The surface this nanobody covers on its target, the ribonuclease P protein component from Pseudomonadota, includes an N-terminal helix with exposed hydrophobic side chains, the edge of a neighboring β-strand, and a patch rich in lysine and arginine. Part of a helix near the C-terminus borders the site.

Target sequence: MHKADEFSSVFVFRKVRLGKYFKLHYKPNGLELSRLGFMVSKKVHKRANQRNYIKRTIREYFRTHQDSWLPIDLIVRAQRHFDQRQLEQVLAELEQLCAKFKELNAAQNSRSANSLLSTLP

Starting nanobody: QLQLVESGGGLVQAGGSLRLSCTASGSIYDAGWFRQGPGKEREFVAIIDDDDGEAYYADSVKGRFTISRDNAKNTLYLQMNSLKSEDTAVYYCAARYPVGYELEPVWGKGTRVTVSS

Here is the predicted structure of the unmutated complex.
């Protein structure tokens, strides 16, 4: 796939949720499990251990919450640095941004039930 | 709510240049240009990725077209050089606009570019 085709399908048509600390790019994947990717550039923090703290925060949140979500491919881009002092705010933002994925799960289940009903004589 | 208005289209001879403008009624994210030629589907032309500030181009226009933006004027530009007949199309501006936590895509109405031989 050409990079231009990726931008045509990803940057304009992919679903995007934006908060203060994170930008989430997501797409339902049709699998049994969600998949996580993340981007934490040196622009966010020059020190690797601080970038690793950000990655661990995202990974731990994903691990403990993704069971309630519609299975999605999720890319989390860090927008700004944070440390323990902002952790409460950061986790609250993740909860707010990811609430959509629970909504999608509920909507999918309703759509499946409605599809079965629409096929009844 | 967000409006995108393209301008700068017109008739130009092959090898010529043209600059398109897209003025937004508010702040925009991940902005770019798409085009639709006669009998073809809409295709990607160029985008500025809001996260890294980098410009990305379709192979067919790379080296000939340059995308840029002026955030103070909420305006996106497409400089088109060395125009070819296959560049004839309606050119659409597109950008993302915040609606709650979502960044929703918005499209302009388009501006026509005709490249004559």
């Amino acid at each position: 796939m050409h990079k231009a085709d990726e931008f045509s399908s990803v940057f304009v048509f992919r679903k995007v949720r934006l908060g203060k600390y994170f930008k989430l790019h997501y797409k339902p994947n049709g699998l049994e499990l969600s998949r996580l990717g993340f981007m934490v550039s040196k622009k966010v923090h020059k020190r690797a251990n601080q970038r690793n703290y950000i990655k661990r925060t995202i990974r731990e949140y994903f691990r403990t919450h993704q069971d309630s979500w519609l299975p999605i491919d999720l890319i989390v881009r860090a927008q700004r640095h944070f440390d323990q002092r902002q952790l409460e705010q950061v986790l609250a933002e993740l909860e707010q941004l990811c609430a959509k994925f629970k909504e999608l799960n509920a909507a999918q289940n309703s759509r499946s039930a409605n599809s079965l009903l629409s096929t009844l004589p | 709510q967000l409006q995108l208005v393209e301008s700068g289209g017109g008739l130009v001879q092959a090898g010529g240049s043209l600059r398109l403008s897209c003025t937004a009624s508010g702040s925009i994210y991940d902005a770019g240009w798409f085009r639709q030629g006669p009998g073809k589907e809409r295709e990607f032309v160029a985008i500025i990725d809001d996260d890294d500030g980098e410009a990305y181009y379709a192979d067919s226009v790379k080296g000939r077209f340059t995308i840029s933006r002026d955030n103070a004027k909420n305006t996106l530009y497409l400089q088109m050089n060395s125009l070819k007949s296959e560049d004839t199309a309606v050119y659409y501006c597109a950008a993302r606009y915040p609606v709650g936590y979502e960044l929703e895509p918005v499209w302009g109405k388009g501006t026509r570019v005709t490249v004559s031989s």

All the structures and effects on binding described here are predicted by computation, and none is measured at the bench. Numbering runs sequentially along each chain and follows no antibody scheme. Each round makes a mutation in the best design so far, the incumbent, and compares the two.

Round 1 is P105L, near the end of the binder's CDR3, where the proline makes no lasting contact with the target. The variant is predicted to bind more tightly and becomes the incumbent. Leu105 rests against target Phe11, probably covering hydrophobic surface that proline cannot reach. Elsewhere in the binder, Asp30 also meets Phe11, Ile47 shifts from target Phe7 to Ser8, and Asp51 gains a hydrogen bond to target Gln79.

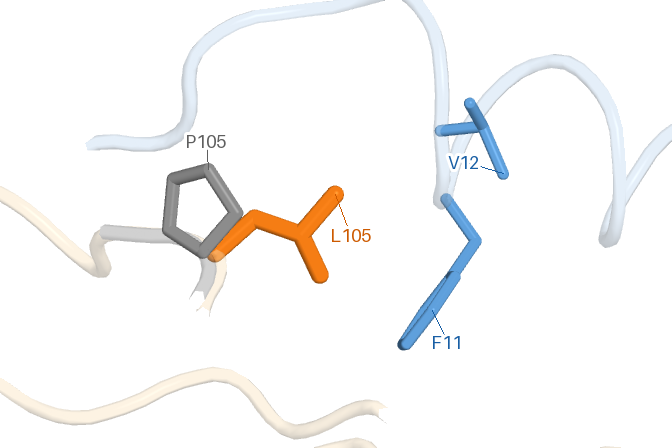
P105L beside target Phe11 and Val12, with the old side chain in gray, the new one in orange and target residues in blue. Throughout, dashed lines are the polar contacts of just the one model drawn; the text counts only contacts that most of the models share.

Round 2 tries Y101N in CDR3. The tyrosine pairs its backbone with that of target Leu18, lies against target Gln96 and Leu97, and hydrogen bonds to Gln96. This mutation is expected to hurt, so the incumbent stays. Asn101 keeps only the backbone bond, which suggests that the lost contact with the bordering helix matters. Binder Asp51 and Glu54 also lose their respective links to target Gln79 and Lys43.

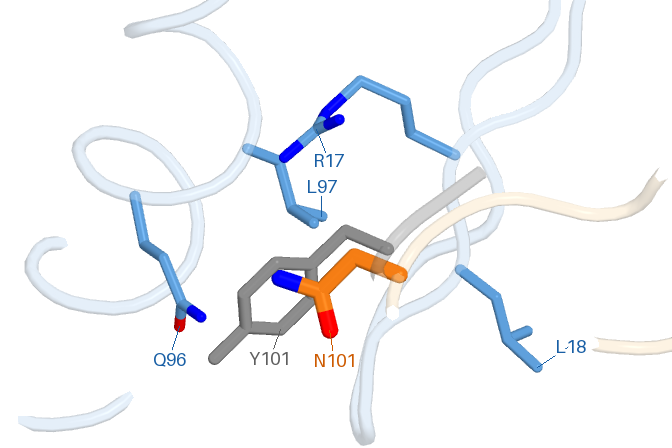
Y101N with target Arg17, Leu18, Gln96 and Leu97.

In round 3, L103W replaces a CDR3 leucine that forms a backbone hydrogen bond with target Val16 and nestles against Val16 and Leu18. Predicted binding is far weaker, and the mutation is dropped. The nanobody can no longer be placed reliably on the target, leaving no new contacts to interpret. One possibility is that the indole does not fit where the two backbones run so close together.

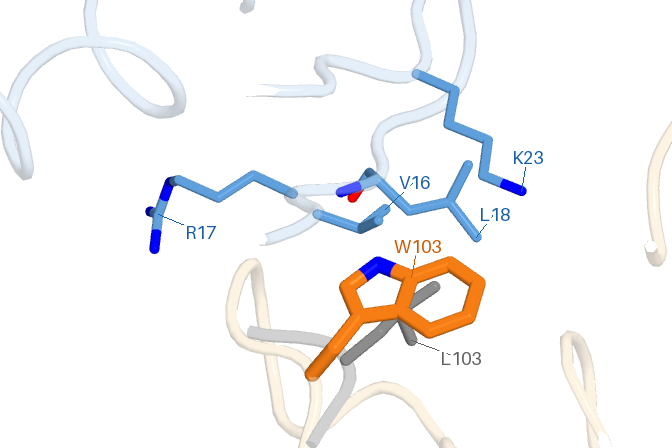
L103W with target Val16, Arg17, Leu18 and Lys23.

Round 4, E54D, shortens a CDR2 side chain that forms a salt bridge with target Lys43. Binding is predicted to stay about the same, and Glu54 remains. Aspartate makes the same bridge, presumably because the flexible lysine can accommodate an acid of either length.

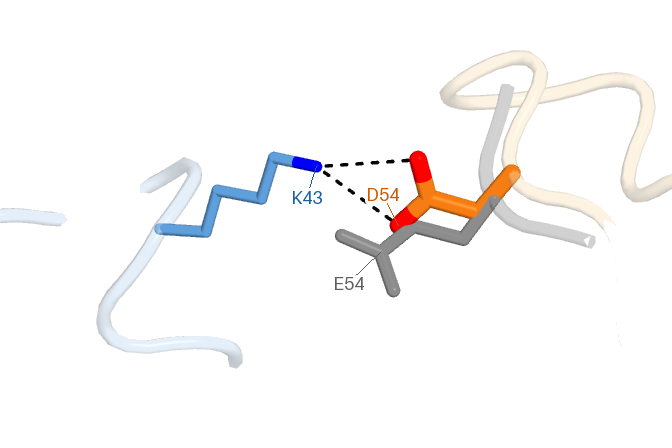
E54D next to target Lys43.

Round 5 makes D51W, also in CDR2. Asp51 forms salt bridges with target Lys23 and Arg77, leans on Arg77 and hydrogen bonds to target Gln79. The mutation is predicted to improve binding and is carried forward. Trp51 gives up the salt bridges but spreads across target Lys43, Val44, Arg77 and Gln79, with a hydrogen bond to the Gln79 backbone. Lysine and arginine have long hydrocarbon stems, so a basic patch can offer a good surface for an aromatic ring. Here that packing seems to outweigh the lost charge pairing.

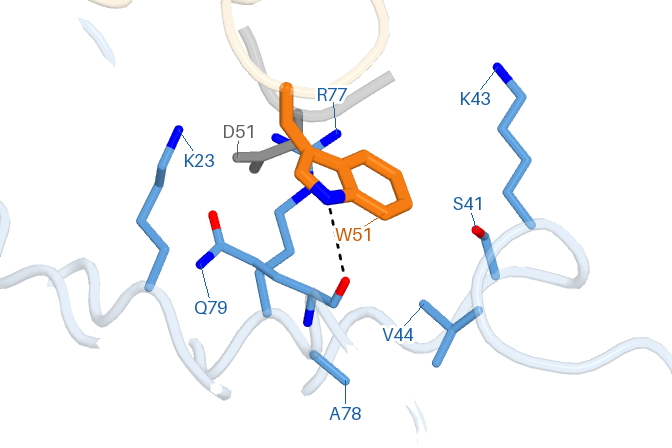
D51W among target Lys23, Lys43, Val44, Arg77 and Gln79.

Round 6 tests L103I, exchanging the leucine that sits on target Val16 and Leu18 for its isomer. This variant is predicted to bind far more weakly and is set aside. No trustworthy bound arrangement emerges. Since isoleucine is the same size as leucine, bulk alone cannot explain this position. Shape probably matters too, as branching at the β-carbon puts a methyl group close to the paired backbones.

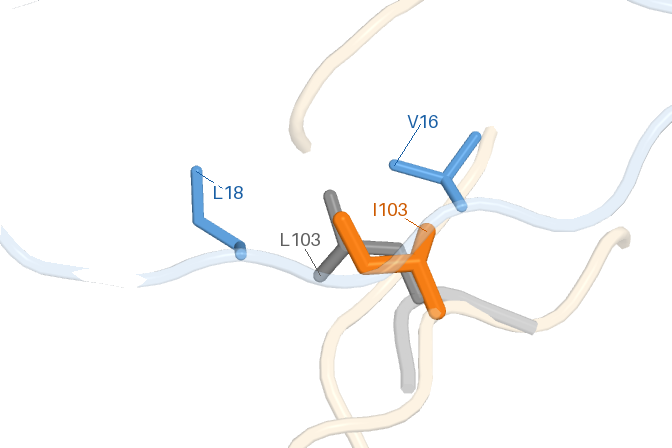
L103I against target Val16 and Leu18.

Round 7 moves to CDR1 with D30I. The aspartate touches target Phe11 and forms a salt bridge with target Lys23. The change is expected to hurt badly, so Asp30 stays. The modelled complex is too uncertain to show what isoleucine touches. A plausible reading is that Lys23 needs a charged partner here, and that extra hydrophobicity near Phe11 is no substitute.

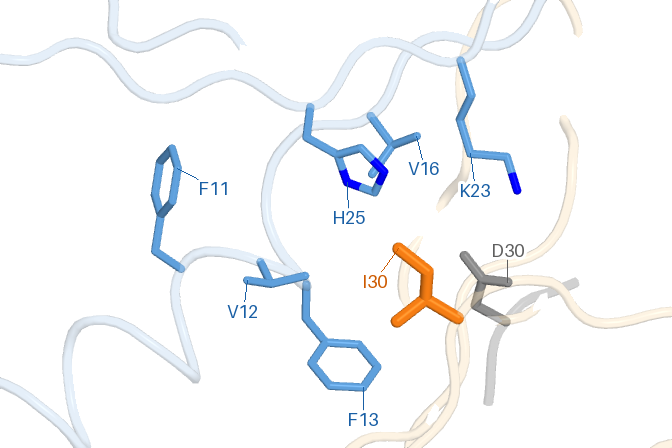
D30I with target Phe11, Val12, Phe13, Val16, Lys23 and His25.

Round 8, L103N, puts a polar amide in place of the leucine lying along target Val16 and Leu18. It is predicted to impair binding severely, and the incumbent stands. Again the binder finds no dependable placement. Asparagine branches at the same carbon as leucine but is poorly suited to hydrophobic neighbors. Taken with tryptophan and isoleucine, it suggests that this spot needs leucine's size, shape and nonpolar character together.

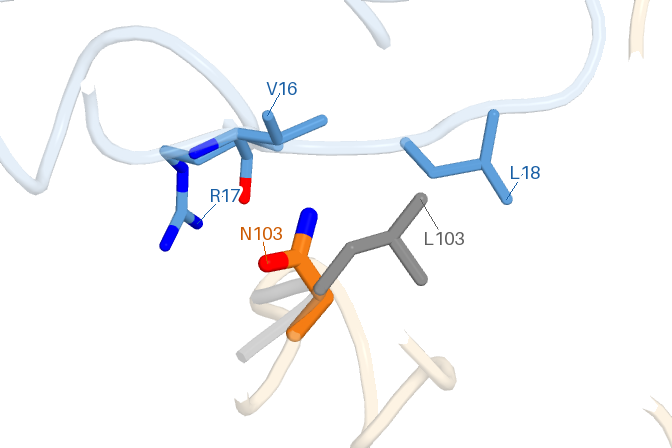
L103N alongside target Val16, Arg17 and Leu18.

Round 9 brings P98R, at a CDR3 proline with no consistent partner on the target. Tighter binding is predicted, and this variant takes over as the incumbent. Arg98 lies against target Leu18 and hydrogen bonds to its backbone. Although the target is already rich in positive charge, arginine offers reach and hydrogen bond donors, and these likely account for the gain.

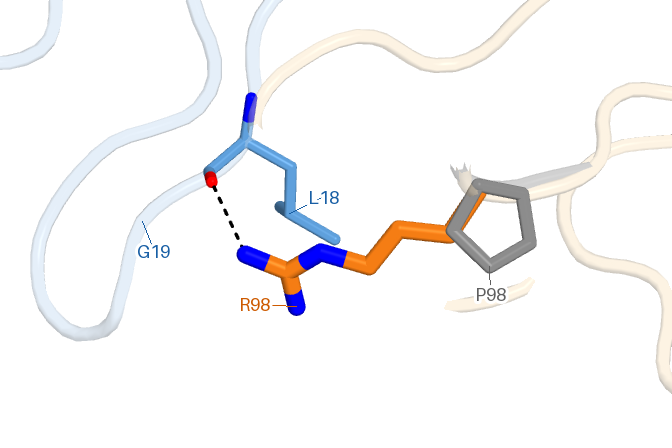
P98R near target Leu18 and Gly19.

Round 10 is Y101D. In the current incumbent, Tyr101 still pairs with the backbone of target Leu18 and rests on target Gln96 and Leu97. The prediction is essentially a tie, so tyrosine is retained. Asp101 keeps the backbone bond, touches Leu97, hydrogen bonds to Gln96 and adds a salt bridge to target Arg17. These contacts may make up for the missing ring in a way that asparagine does not. Farther away, the binder gains packing on target Phe7 and Phe11, while its Asp52 loses a salt bridge to target Arg77.

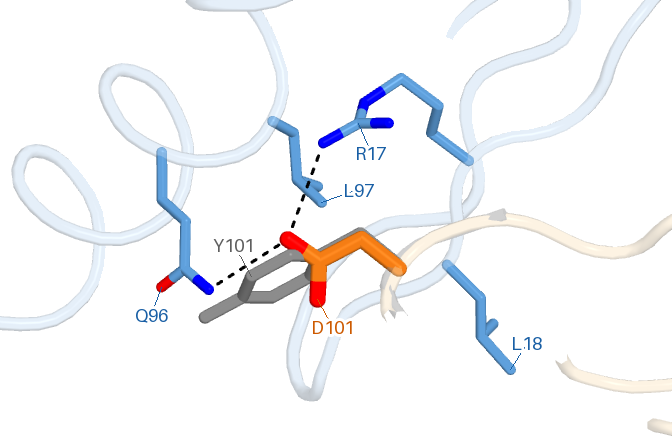
Y101D with target Arg17, Leu18, Gln96 and Leu97.

In round 11, Y56F removes the hydroxyl from a tyrosine just past CDR2 that covers Lys3, Ala4 and Phe7 of the target's N-terminal helix. It is expected neither to help nor to hurt, and is not adopted. Phe56 covers the same residues, so the hydroxyl appears dispensable. Meanwhile, binder Asp49 gains a salt bridge to target Lys23, and binder Trp51 slips off target Arg77.

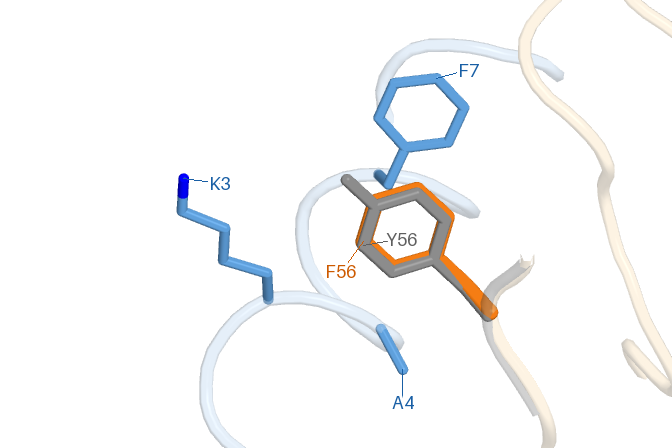
Y56F over target Lys3, Ala4 and Phe7.

Round 12 makes A31G at the end of CDR1, where the alanine only grazes target Phe11. The variant is predicted to bind much more weakly and is discarded. Gly31 has just a glancing contact with target Phe13, so the contacts do not explain a loss this large. Glycine may loosen the loop or leave a small cavity within the nanobody.

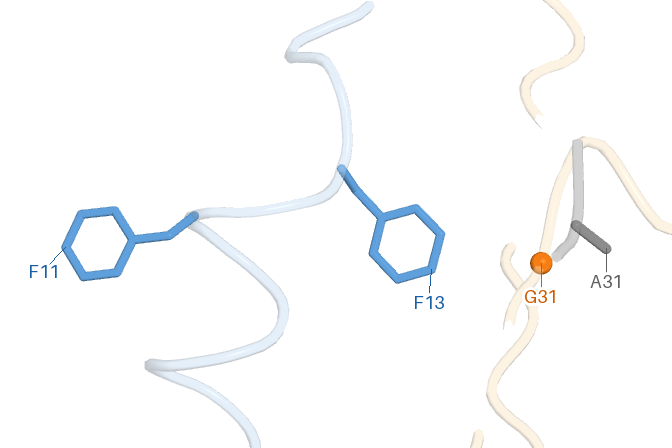
A31G near target Phe11 and Phe13.

Round 13 tries Y56M, replacing the ring on target Lys3, Ala4 and Phe7 with a flexible thioether chain. Predicted binding hardly moves, and Tyr56 stays. Met56 holds on to Phe7 alone, while binder Asp49 again picks up target Lys23. Tyrosine, phenylalanine and methionine all reach Phe7, so that hydrophobic contact may be all this position needs.

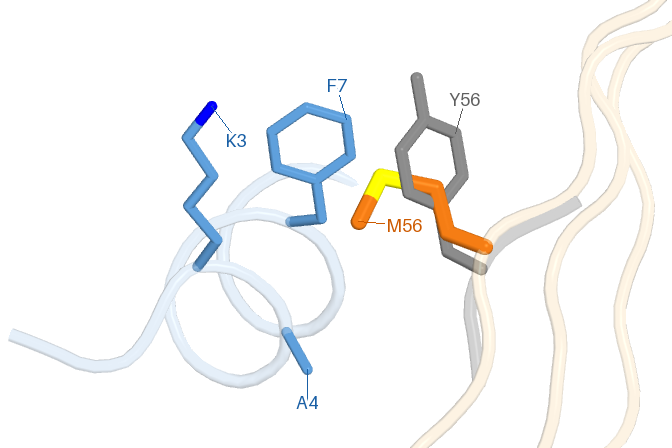
Y56M beside target Lys3, Ala4 and Phe7.

Round 14 is E102Q in CDR3. The glutamate lies along target Arg17, forms a salt bridge with it and hydrogen bonds to target Tyr26. No appreciable change in binding is expected, which leaves the incumbent in place. Gln102 still lies along Arg17 and hydrogen bonds to both partners, suggesting that reach and polarity count for more than formal charge. The bridge from binder Asp49 to target Lys23 appears here too.

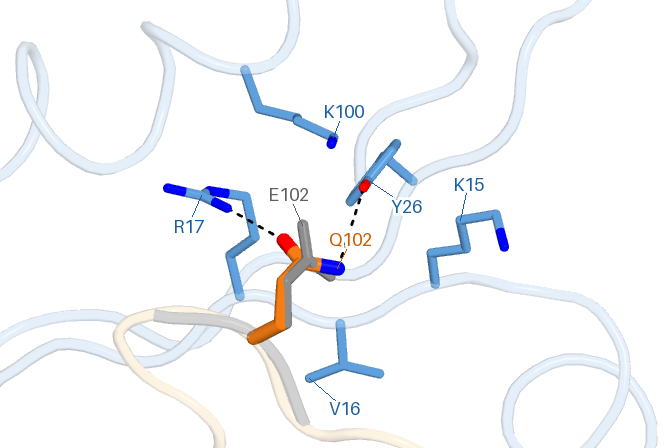
E102Q with target Lys15, Val16, Arg17, Tyr26 and Lys100.

Round 15, Y101F, takes the hydroxyl off the tyrosine that contacts target Gln96 and Leu97 and pairs with the Leu18 backbone. The variant is predicted to bind about as tightly as the incumbent and does not replace it. Phe101 preserves all of those contacts. Every residue tolerated here keeps in touch with Gln96 and Leu97, whereas asparagine does not, so engaging that helix looks like the common requirement.

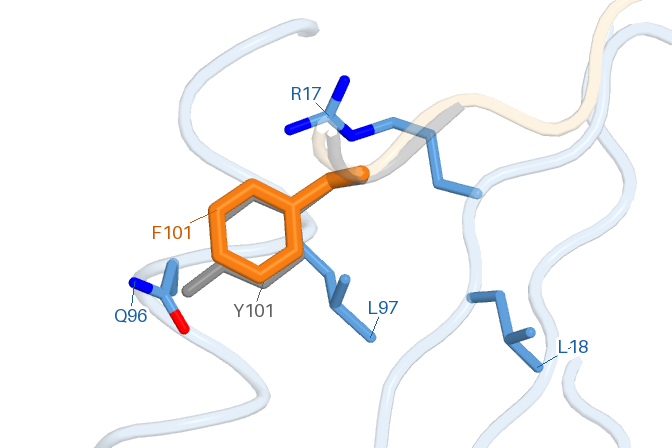
Y101F beside target Arg17, Leu18, Gln96 and Leu97.

In round 16, E102G removes the side chain that engages target Arg17 and Tyr26. This is predicted to impair binding, and Glu102 is kept. Gly102 merely brushes target Val16 and Arg17. Binder Trp51 also loses target Arg77, although binder Asp49 gains target Lys23. Since glutamine is tolerated, the cost probably comes from lost packing and hydrogen bonds, perhaps along with a floppier backbone, more than from lost charge.

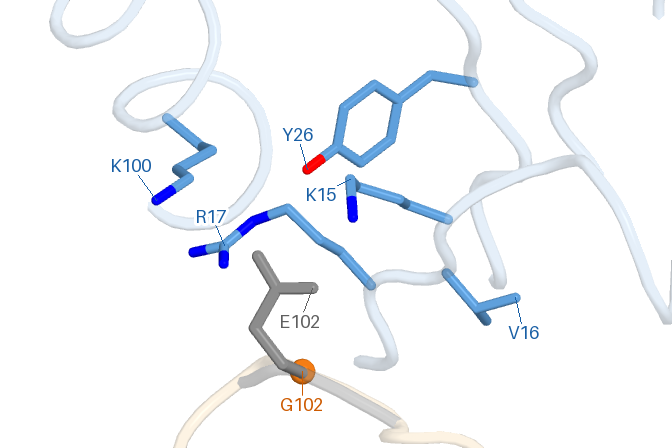
E102G with target Lys15, Val16, Arg17, Tyr26 and Lys100.

The best variant of the series carries D51W/P98R/P105L. It is predicted to bind far more tightly than the starting nanobody, and its interface is modelled with confidence.

Final sequence: QLQLVESGGGLVQAGGSLRLSCTASGSIYDAGWFRQGPGKEREFVAIIDDWDGEAYYADSVKGRFTISRDNAKNTLYLQMNSLKSEDTAVYYCAARYRVGYELELVWGKGTRVTVSS

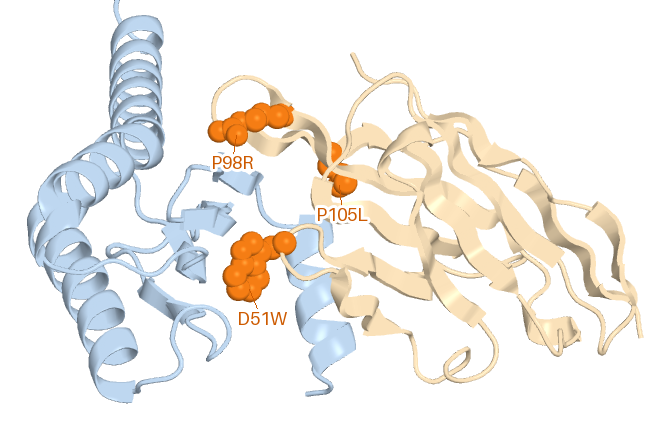
The whole final complex, with the target in pale blue, the binder in pale orange and the D51W/P98R/P105L side chains as orange spheres.

For this target, the predictions favor a CDR3 that pairs with the exposed strand, through backbone hydrogen bonds from binder positions 101 and 103 to target Leu18 and Val16. Position 103 wants leucine. Position 101 does best with a side chain that reaches target Gln96 and Leu97, either an aromatic ring or an aspartate that also pairs with target Arg17. Glutamate or glutamine at 102 serves target Arg17 and Tyr26, and arginine at 98 adds another hold on Leu18.

On the N-terminal helix, the predictions favor hydrophobic cover. Binder Leu105 joins Phe34, Ile47 and Ala94 around target Phe11, while tyrosine, phenylalanine or methionine at 56 suits target Phe7. The basic patch takes a mixture of packing and charge, with tryptophan at binder position 51, binder Asp30 paired with target Lys23, and binder Asp49 and Asp52 paired with target Arg77.

The changes the predictions warn against most strongly are a bulky, β-branched or polar replacement for binder Leu103, isoleucine at 30, and glycine at 31, even though Ala31 scarcely meets the target. Asparagine at 101 and glycine at 102 carry smaller but clear predicted costs.